A protein surface that mixes exposed aromatic rings with charges of both signs poses an awkward problem: a binder has to cover the greasy parts while leaving each nearby charge a partner or access to water. That was the situation on this colicin, the target of a 64-residue minibinder.

Target sequence: MGGDAPAGYDQVMDNKGLLIAGASIVAGVVLGRMRFPDLESFEHFGARGAVSGRPFNPDLAGGPIENLTIDGVTINREGIAIVEKHISRFDHDPANDVMISRLKKIANKELLPEKYDLNYYTHECREYQRYCNLGWETGEPNGLDGYELWNNAHTATLEDFKIKDTDLFHPDAKK

Starting binder: VEYKFTDGQVKRNLRAAYEVIYRNRGKSPAAALEIVRRNLLSKEEFDELLPEILEAIEEVYRAQ

In silico complex, binder last:
């Protein structure tokens, strides 16, 4: 099932899995701090990425946030295979096709890497490591549980490299 | 045209927002919207996707 279209309003996946996923909503309720909510107070119910701005649970992110860098990273076919393996669990996104094509040309010395290529490559490889640490070498949970898994690993990975989602994909992949 | 997010990023966030809204449809529309804002998305994502999130709220609450 592609799931690439905005038919992401697909109710079949949502209603049956949403109670498990209620962990993000339930975490807000369970922490009790919601009785005095404001933006600063809300941050006590979980974390929010300092750079990315995304709400997430760092305890479920597949390991601590580290101070990683794209400096000195070489894009090679072994790493590209990891990226391909990782993204294959998600619904097809044409942006990933663009990035994989760019990475292959870079590995083949046909294209010079730009910072966005390194951001994407290191992010997907690191996010894969976090998925593996969480027990998901392949696949993902159904429904909102899958979103929570992704969100926690994804956000922690953005924080590892101190980037925002808007800097994750090369501009060519956004149109 | 230059976009902040890929189509896939947008779809993923809207699917999640719709699911959260649907699950919270027993609360007011404002409360469901606030849960999406506080617990699900970055400020940047929420602000960018707000028109679509409001459409999802209208759709879910009209079906009630």
């Amino acid at each position: 099932m592609g799931g690439d279209a905005p038919a992401g309003y697909d109710q079949v996946m949502d209603n049956k899995g949403l109670l498990i996923a209620g962990a993000s909503i339930v975490a807000g309720v369970v922490l009790g701090r919601m009785r005095f909510p404001d933006l600063e107070s809300f941050e006590h119910f979980g974390a929010r990425g300092a750079v990315s701005g995304r709400p997430f649970n760092p305890d479920l992110a597949g390991g601590p946030i580290e101070n990683l860098t794209i400096d000195g990273v070489t894009i090679n076919r072994e790493g590209i295979a990891i990226v391909e393996k990782h993204i294959s669990r998600f619904d097809h996104d044409p942006a990933n096709d663009v990035m994989i094509s760019r990475l292959k040309k870079i590995a083949n010395k046909e294209l010079l890497p730009e910072k966005y290529d390194l951001n994407y490559y290191t992010h997907e490889c690191r996010e894969y490591q976090r998925y593996c640490n969480l027990g998901w070498e392949t696949g993902e949970p159904n429904g909102l549980d899958g979103y929570e898994l992704w969100n926690n690993a994804h956000t922690a990975t953005l924080e590892d490299f101190k980037i925002k989602d808007t800097d994750l994909f090369h501009p060519d992949a956004k149109k | 045209v230059e976009y902040k997010f890929t189509d896939g990023q947008v779809k993923r966030n809207l699917r999640a927002a719709y699911e959260v809204i649907y699950r919270n449809r027993g609360k007011s529309p404002a409360a469901a919207l606030e849960i999406v804002r506080r617990n699900l998305l970055s400020k940047e994502e929420f602000d960018e996707l707000l028109p679509e999130i409001l459409e999802a709220i209208e759709e879910v609450y009209r079906a009630q």

Every structure and outcome here was computationally predicted, and none was tested at the bench.

In the starting model, the binder's first helix laid Arg12 against target Tyr147 and Trp150 and paired Arg15 with target Asp91. Its second helix reached target Phe42 and Arg48, and its third met target Arg54. Each candidate carried replacements made on the best binder so far, which I'll call the template.

Benchmarked against the starting template, Ser42Ala/Glu45Asp ranked about equally for predicted binding and was not kept. In the loop before the third helix, Ala42 still rested on target Arg54 but lost serine's contact with target Gly53. Asp45, like the glutamate, formed a salt bridge to target Arg54 while sitting near the negative charge of target Asp165, so a shorter acid apparently sufficed.

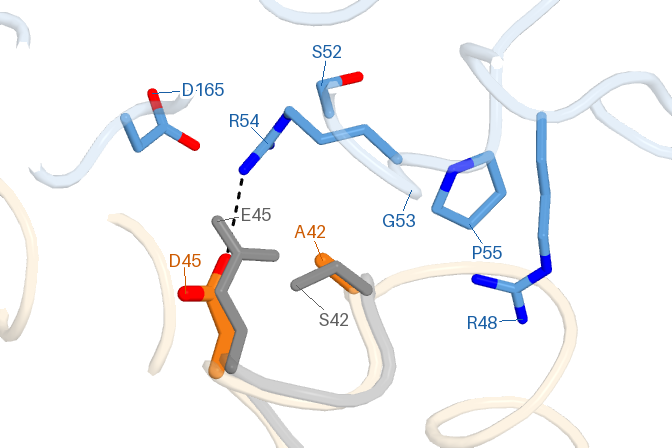
Ser42Ala/Glu45Asp, with old side chains in gray, new ones in orange and target residues, including Gly53, Arg54 and Asp165, in blue. Only one of the repeated predictions is pictured each time, with dashes for its possible hydrogen bonds; the text goes by what most predictions agree on, which may be fewer bonds.

Honestly, the Tyr22Arg/Arg38Tyr candidate looked like a wash in the predictions, and the template stayed. First-helix position 22 lost its contact with target Asn15. In the second helix, Tyr38 preserved the backbone hydrogen bond to target Arg48, a kind of bond that need not depend on the binder's side chain.

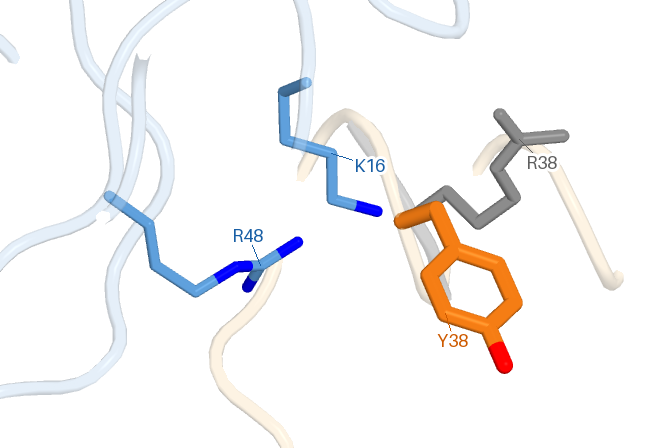
Arg38Tyr with target Lys16 and Arg48, the old binder overlaid on the new pose.

Tyr18Leu/Arg23Ile on the binder left predicted binding flat, so neither replacement was retained. Along the first helix, position 18 traded target Tyr9 for target Val12 and Met13, while Ile23 grazed target Leu144 where arginine had found no stable partner. The shifted pose paired binder Glu55 with target Lys16 but separated binder Phe5 from target Asp165; gains and losses may have cancelled.

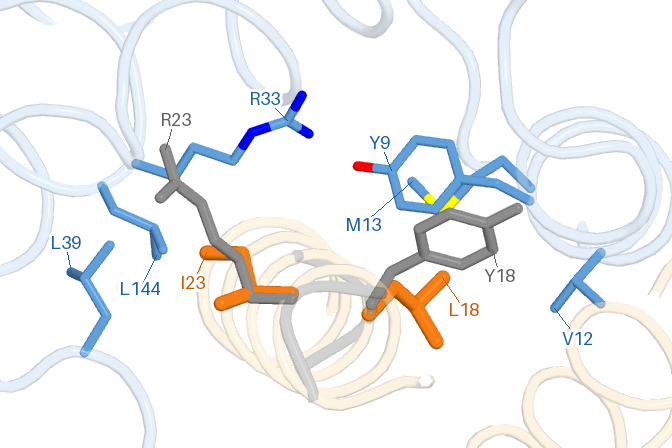
Tyr18Leu/Arg23Ile with target Tyr9, Val12, Met13 and Leu144, the old binder overlaid on the new pose.

Predicted affinity for Asn13Gln/Leu41Glu fell sharply, and the candidate was dropped. First-helix Asn13 had hydrogen-bonded to target Tyr147, and loop residue Leu41 had brushed target Arg48, Pro55 and Tyr147. No reliable binding arrangement emerged afterward. A longer amide or a new charge beside that ring might have fitted poorly, but I couldn't separate the two.

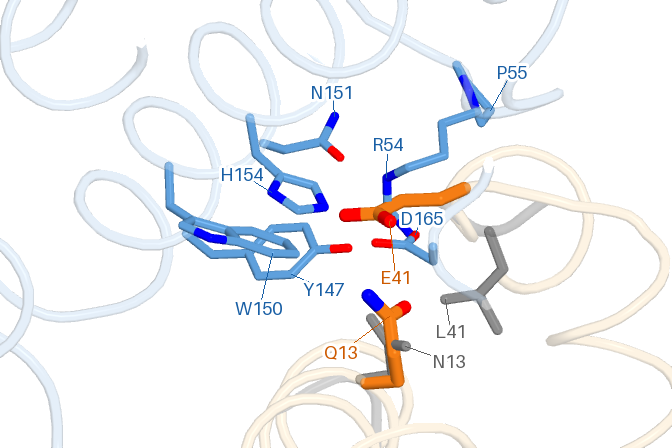
Asn13Gln/Leu41Glu placed on the earlier pose, with target Pro55, Tyr147 and Trp150.

The flag on Thr6Val/Glu45Arg was a large predicted affinity loss, leaving the template unchanged. Thr6, in the opening loop, had nestled against target Ala95, Phe169 and Lys174, but this candidate could not be placed with confidence. Valine removed a hydroxyl, and Arg45 put a positive charge where the partner of target Arg54 had been. Either could have hurt.

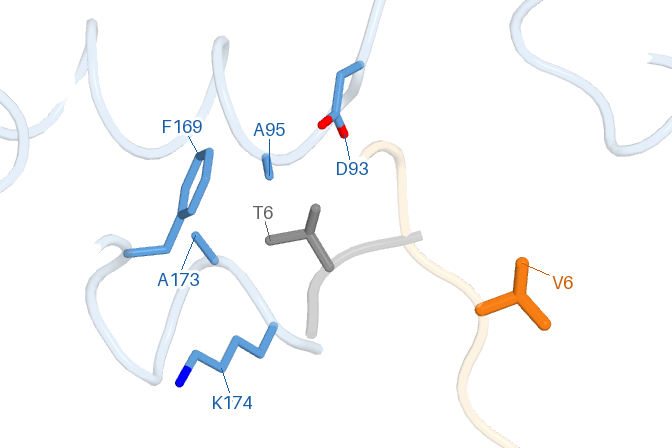
Thr6Val placed on the earlier pose, with target Asp93, Ala95, Phe169 and Lys174.

Compared with the template, Tyr3Arg/Asn39Gly ranked higher for predicted binding and took its place. Loop residue Tyr3 had leaned on target Lys174, whereas Arg3 hydrogen-bonded to that residue's backbone. In the second helix, position 39 exchanged packing against target Phe42 for light contact with target His44, Phe45 and Pro55. The new bond or the accompanying shift in pose may have helped.

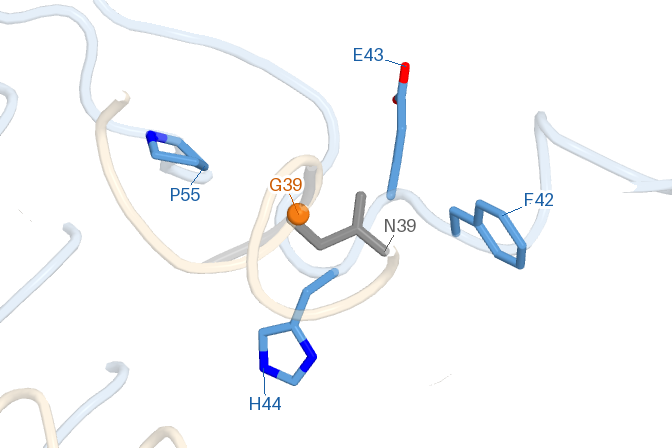
Asn39Gly with target Phe42, His44 and Pro55, the old binder overlaid on the new pose.

Leu41Phe/Ser42Thr honestly looked like an improvement in the model, and it became the template. Both loop positions kept their roles, with Phe41 making a backbone hydrogen bond to target Arg48 and Thr42 lying against target Arg54. Elsewhere, binder Leu40 gained a backbone hydrogen bond to target Tyr147 as binder Asn13 lost its bond there, and binder Arg38 and Leu54 reached target Leu39 and Ala27, respectively. I suspect the benefit came from this reseating.

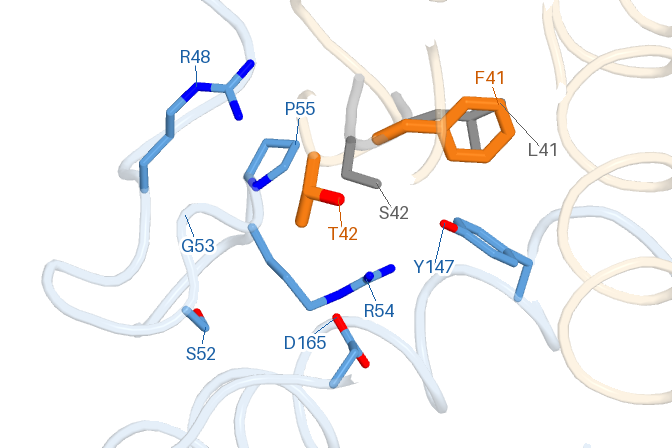
Leu41Phe/Ser42Thr with target Arg48, Arg54, Pro55 and Tyr147.

With Ala31His/Glu55Leu on the binder, computed binding was level with the template, which stayed. Second-helix position 31 went from resting on target Asp38 to skimming target Phe36. Third-helix position 55 moved from target Ile20 to target Lys16 and Leu19, apparently exchanging one modest patch for another.

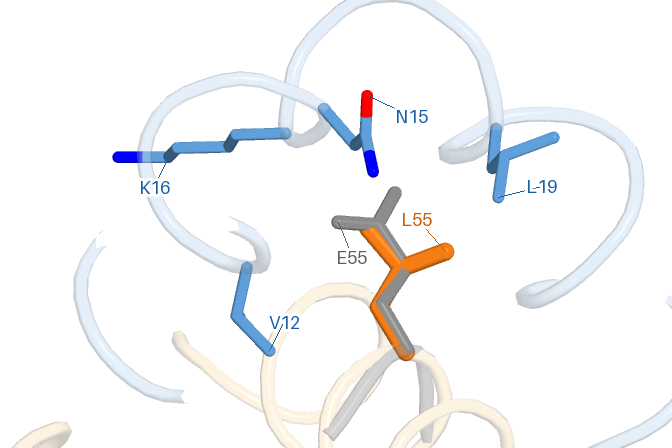
Glu55Leu with target Lys16 and Leu19, the old binder overlaid on the new pose.

Predicted affinity for Glu34Leu/Glu58Ser stayed about the same, and the pair was set aside. Second-helix Leu34 kept target Leu39 and added target Val29, a sensible hydrophobic match. Third-helix position 58 remained peripheral, drifting from target Ala23 to target Leu18 and Leu19. Contacts came and went elsewhere, perhaps offsetting any benefit.

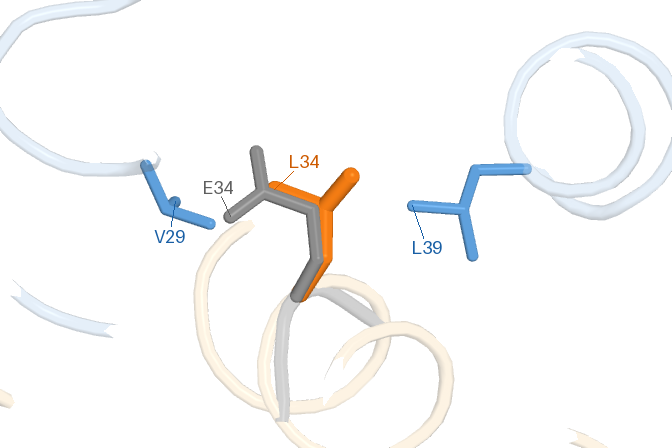
Glu34Leu with target Val29 and Leu39, the old binder overlaid on the new pose.

Thr42Val/Glu59Lys was flagged for a steep loss of predicted affinity and discarded. Val42 still met target Arg54 and added target Gly53, while third-helix position 59 lost a faint contact with target Val12. The pose moved, breaking binder Phe41's backbone bond to target Arg48 and pulling binder Glu34 and Arg38 off target Leu39. The missing hydroxyl alone was an unconvincing explanation, since alanine had been tolerated at 42 earlier.

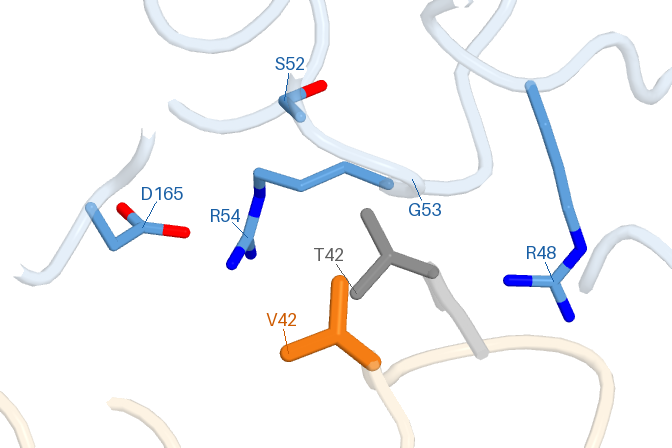
Thr42Val with target Arg48, Gly53 and Arg54.

Set against the template, Glu34Gln/Ile57Lys ranked lower for modelled binding and was not adopted. Gln34 held target Leu39 more loosely than glutamate had, and binder Leu54 left target Ala27. Neither residue at 57 steadily touched the target, so any harm from lysine was probably indirect, perhaps through the third helix's own packing.

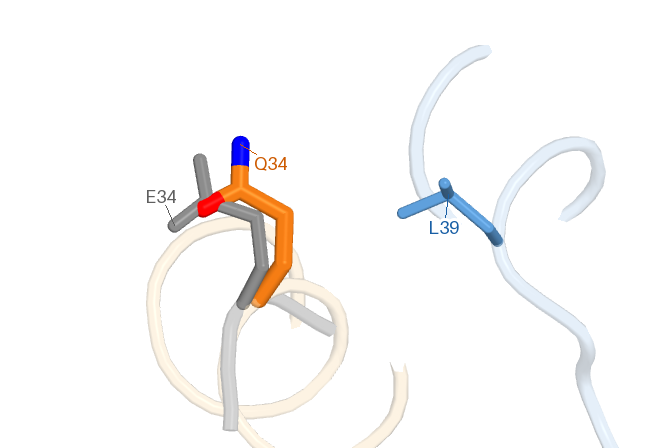
Glu34Gln with target Leu39, the old binder overlaid on the new pose.

Frankly, Lys4Gln/Val36Ile looked like a step forward in the predictions, and it became the template. The contacts didn't explain why. Loop position 4 only grazed target Thr166 and Lys174 before and after, and second-helix position 36 had no lasting target contact either way. Binder Arg37 gained a backbone hydrogen bond to target Arg48, but some packing elsewhere disappeared.

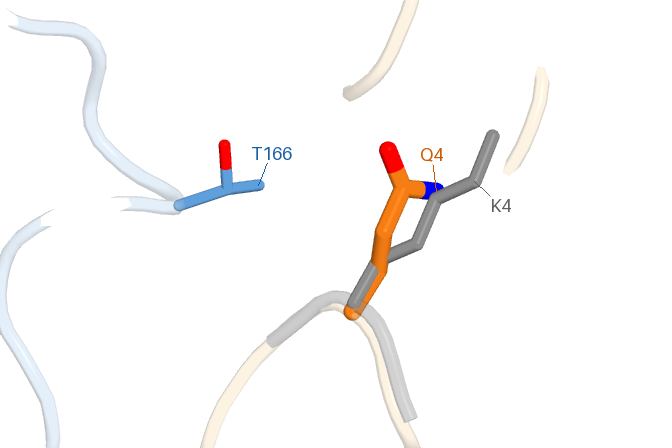
Lys4Gln with target Thr166.

Arg12Ile/Glu45Lys on the binder sent predicted binding far below the template's, so it was rejected. No trustworthy pose remained. Isoleucine lacked the reach and flat, charged tip that suited Arg12 to target Tyr147 and Trp150, while Lys45 reversed the charge facing target Arg54. Both were plausible culprits.

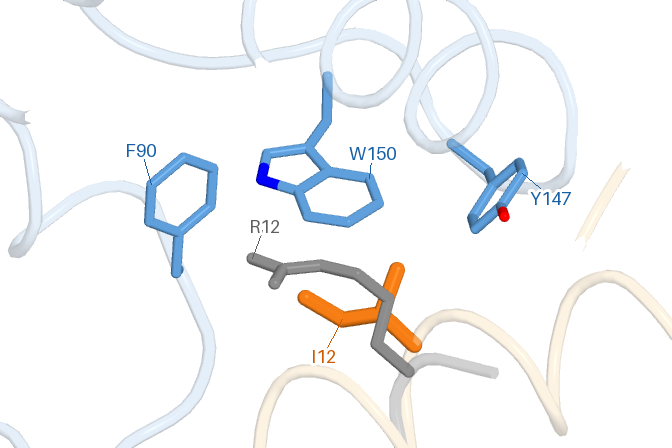
Arg12Ile placed on the earlier pose, with target Phe90, Tyr147 and Trp150.

Expected affinity for Arg15Lys/Gly39Asp held roughly steady, and the template stood. Lys15 preserved the salt bridge to target Asp91, suggesting that either positive side chain could serve. Asp39 skimmed target Pro55 just as glycine had, which argued against a strict need for glycine there.

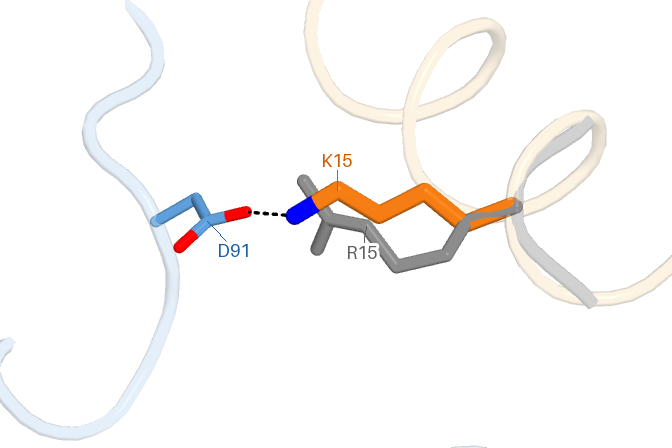
Arg15Lys with target Asp91.

The flag on Pro29Val/Glu45Trp was a large drop in computed affinity, and it was not kept. Second-helix position 29 had no stable target partner in either form. Trp45 hydrogen-bonded to target Asp165 but surrendered the salt bridge to target Arg54. Although binder Arg12 gained contacts, binder Glu2 lost its salt bridge to target Lys174 and binder Arg37 its bond to target Arg48. Removing the acid seemed the likelier cause.

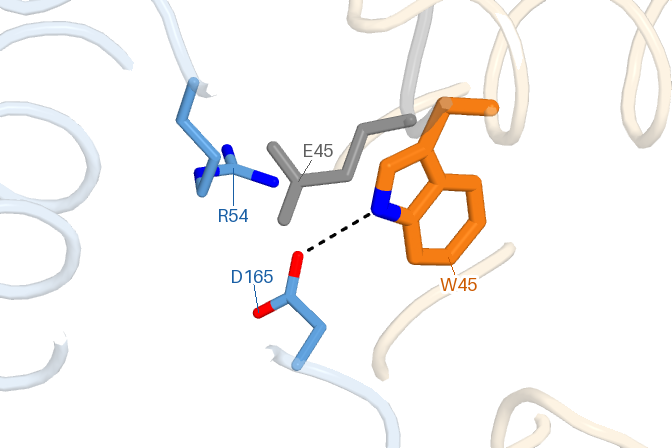
Glu45Trp with target Arg54 and Asp165.

Benchmarked against the template, Asn13Pro/Ala31Glu ranked lower for predicted binding and was left behind. Pro13 sat more snugly on target Tyr147 than asparagine had, but position 31 lost its light contact with target Leu39, and binder Glu2 lost its salt bridge to target Lys174. Proline, having no backbone amide hydrogen, may also have strained the first helix.

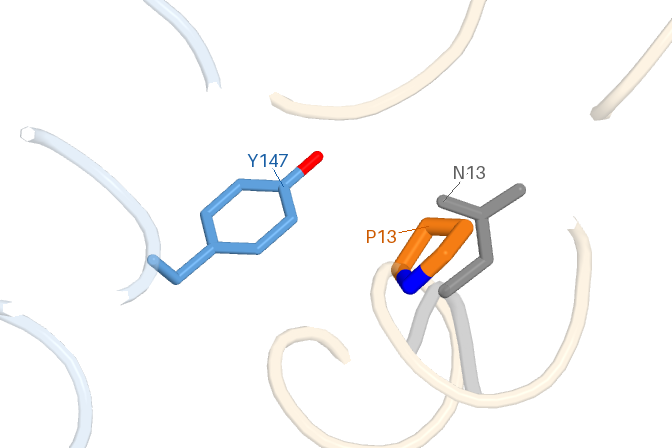
Asn13Pro with target Tyr147, the old binder overlaid on the new pose.

The best design overall carried Tyr3Arg/Lys4Gln/Val36Ile/Asn39Gly/Leu41Phe/Ser42Thr. It ranked far above the start for predicted binding and had a confidently modelled interface.

Final binder: VERQFTDGQVKRNLRAAYEVIYRNRGKSPAAALEIIRRGLFTKEEFDELLPEILEAIEEVYRAQ

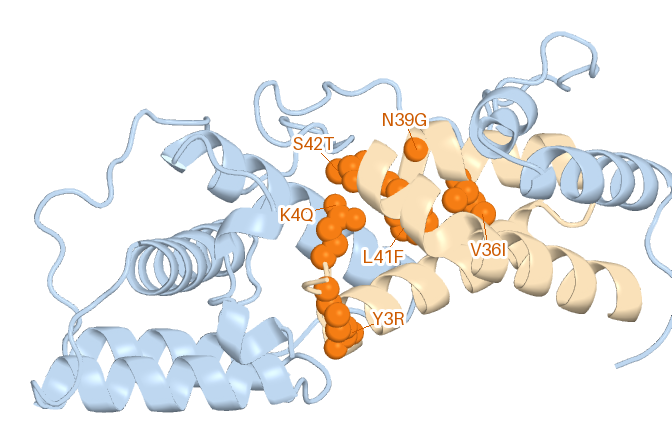
The final complex, with the target in pale blue, the binder in pale orange and side chains that differ from the start as orange spheres.

Because replacements came in pairs, the lessons for single positions remained inferences. The predictions favored a binder that covered target Tyr147 with Arg12, Ala16 and Leu40, with Arg12 also lying on target Trp150. They favored an acid at binder position 45 for target Arg54, despite nearby target Asp165, and accepted arginine or lysine at 15 for target Asp91.

In the preferred pose, binder residues 37, 38 and 41 made backbone hydrogen bonds to target Arg48, with phenylalanine at 41 and threonine at 42 in the loop. Binder Thr6 hydrogen-bonded to target Asp93, and binder Glu2 paired with target Lys174. Hydrophobic side chains added support, with binder Val20 on target Leu144 and binder Ile35 on target Leu39 and Phe42.

The clearest thing to avoid was a positive or bulky aromatic residue at binder position 45. The predictions also disfavored candidates carrying valine at 6 or 42, isoleucine at 12, glutamine or proline at 13, glutamate at 41, or lysine at 57 or 59, while extra hydrophobic contacts at the edges brought no evident reward.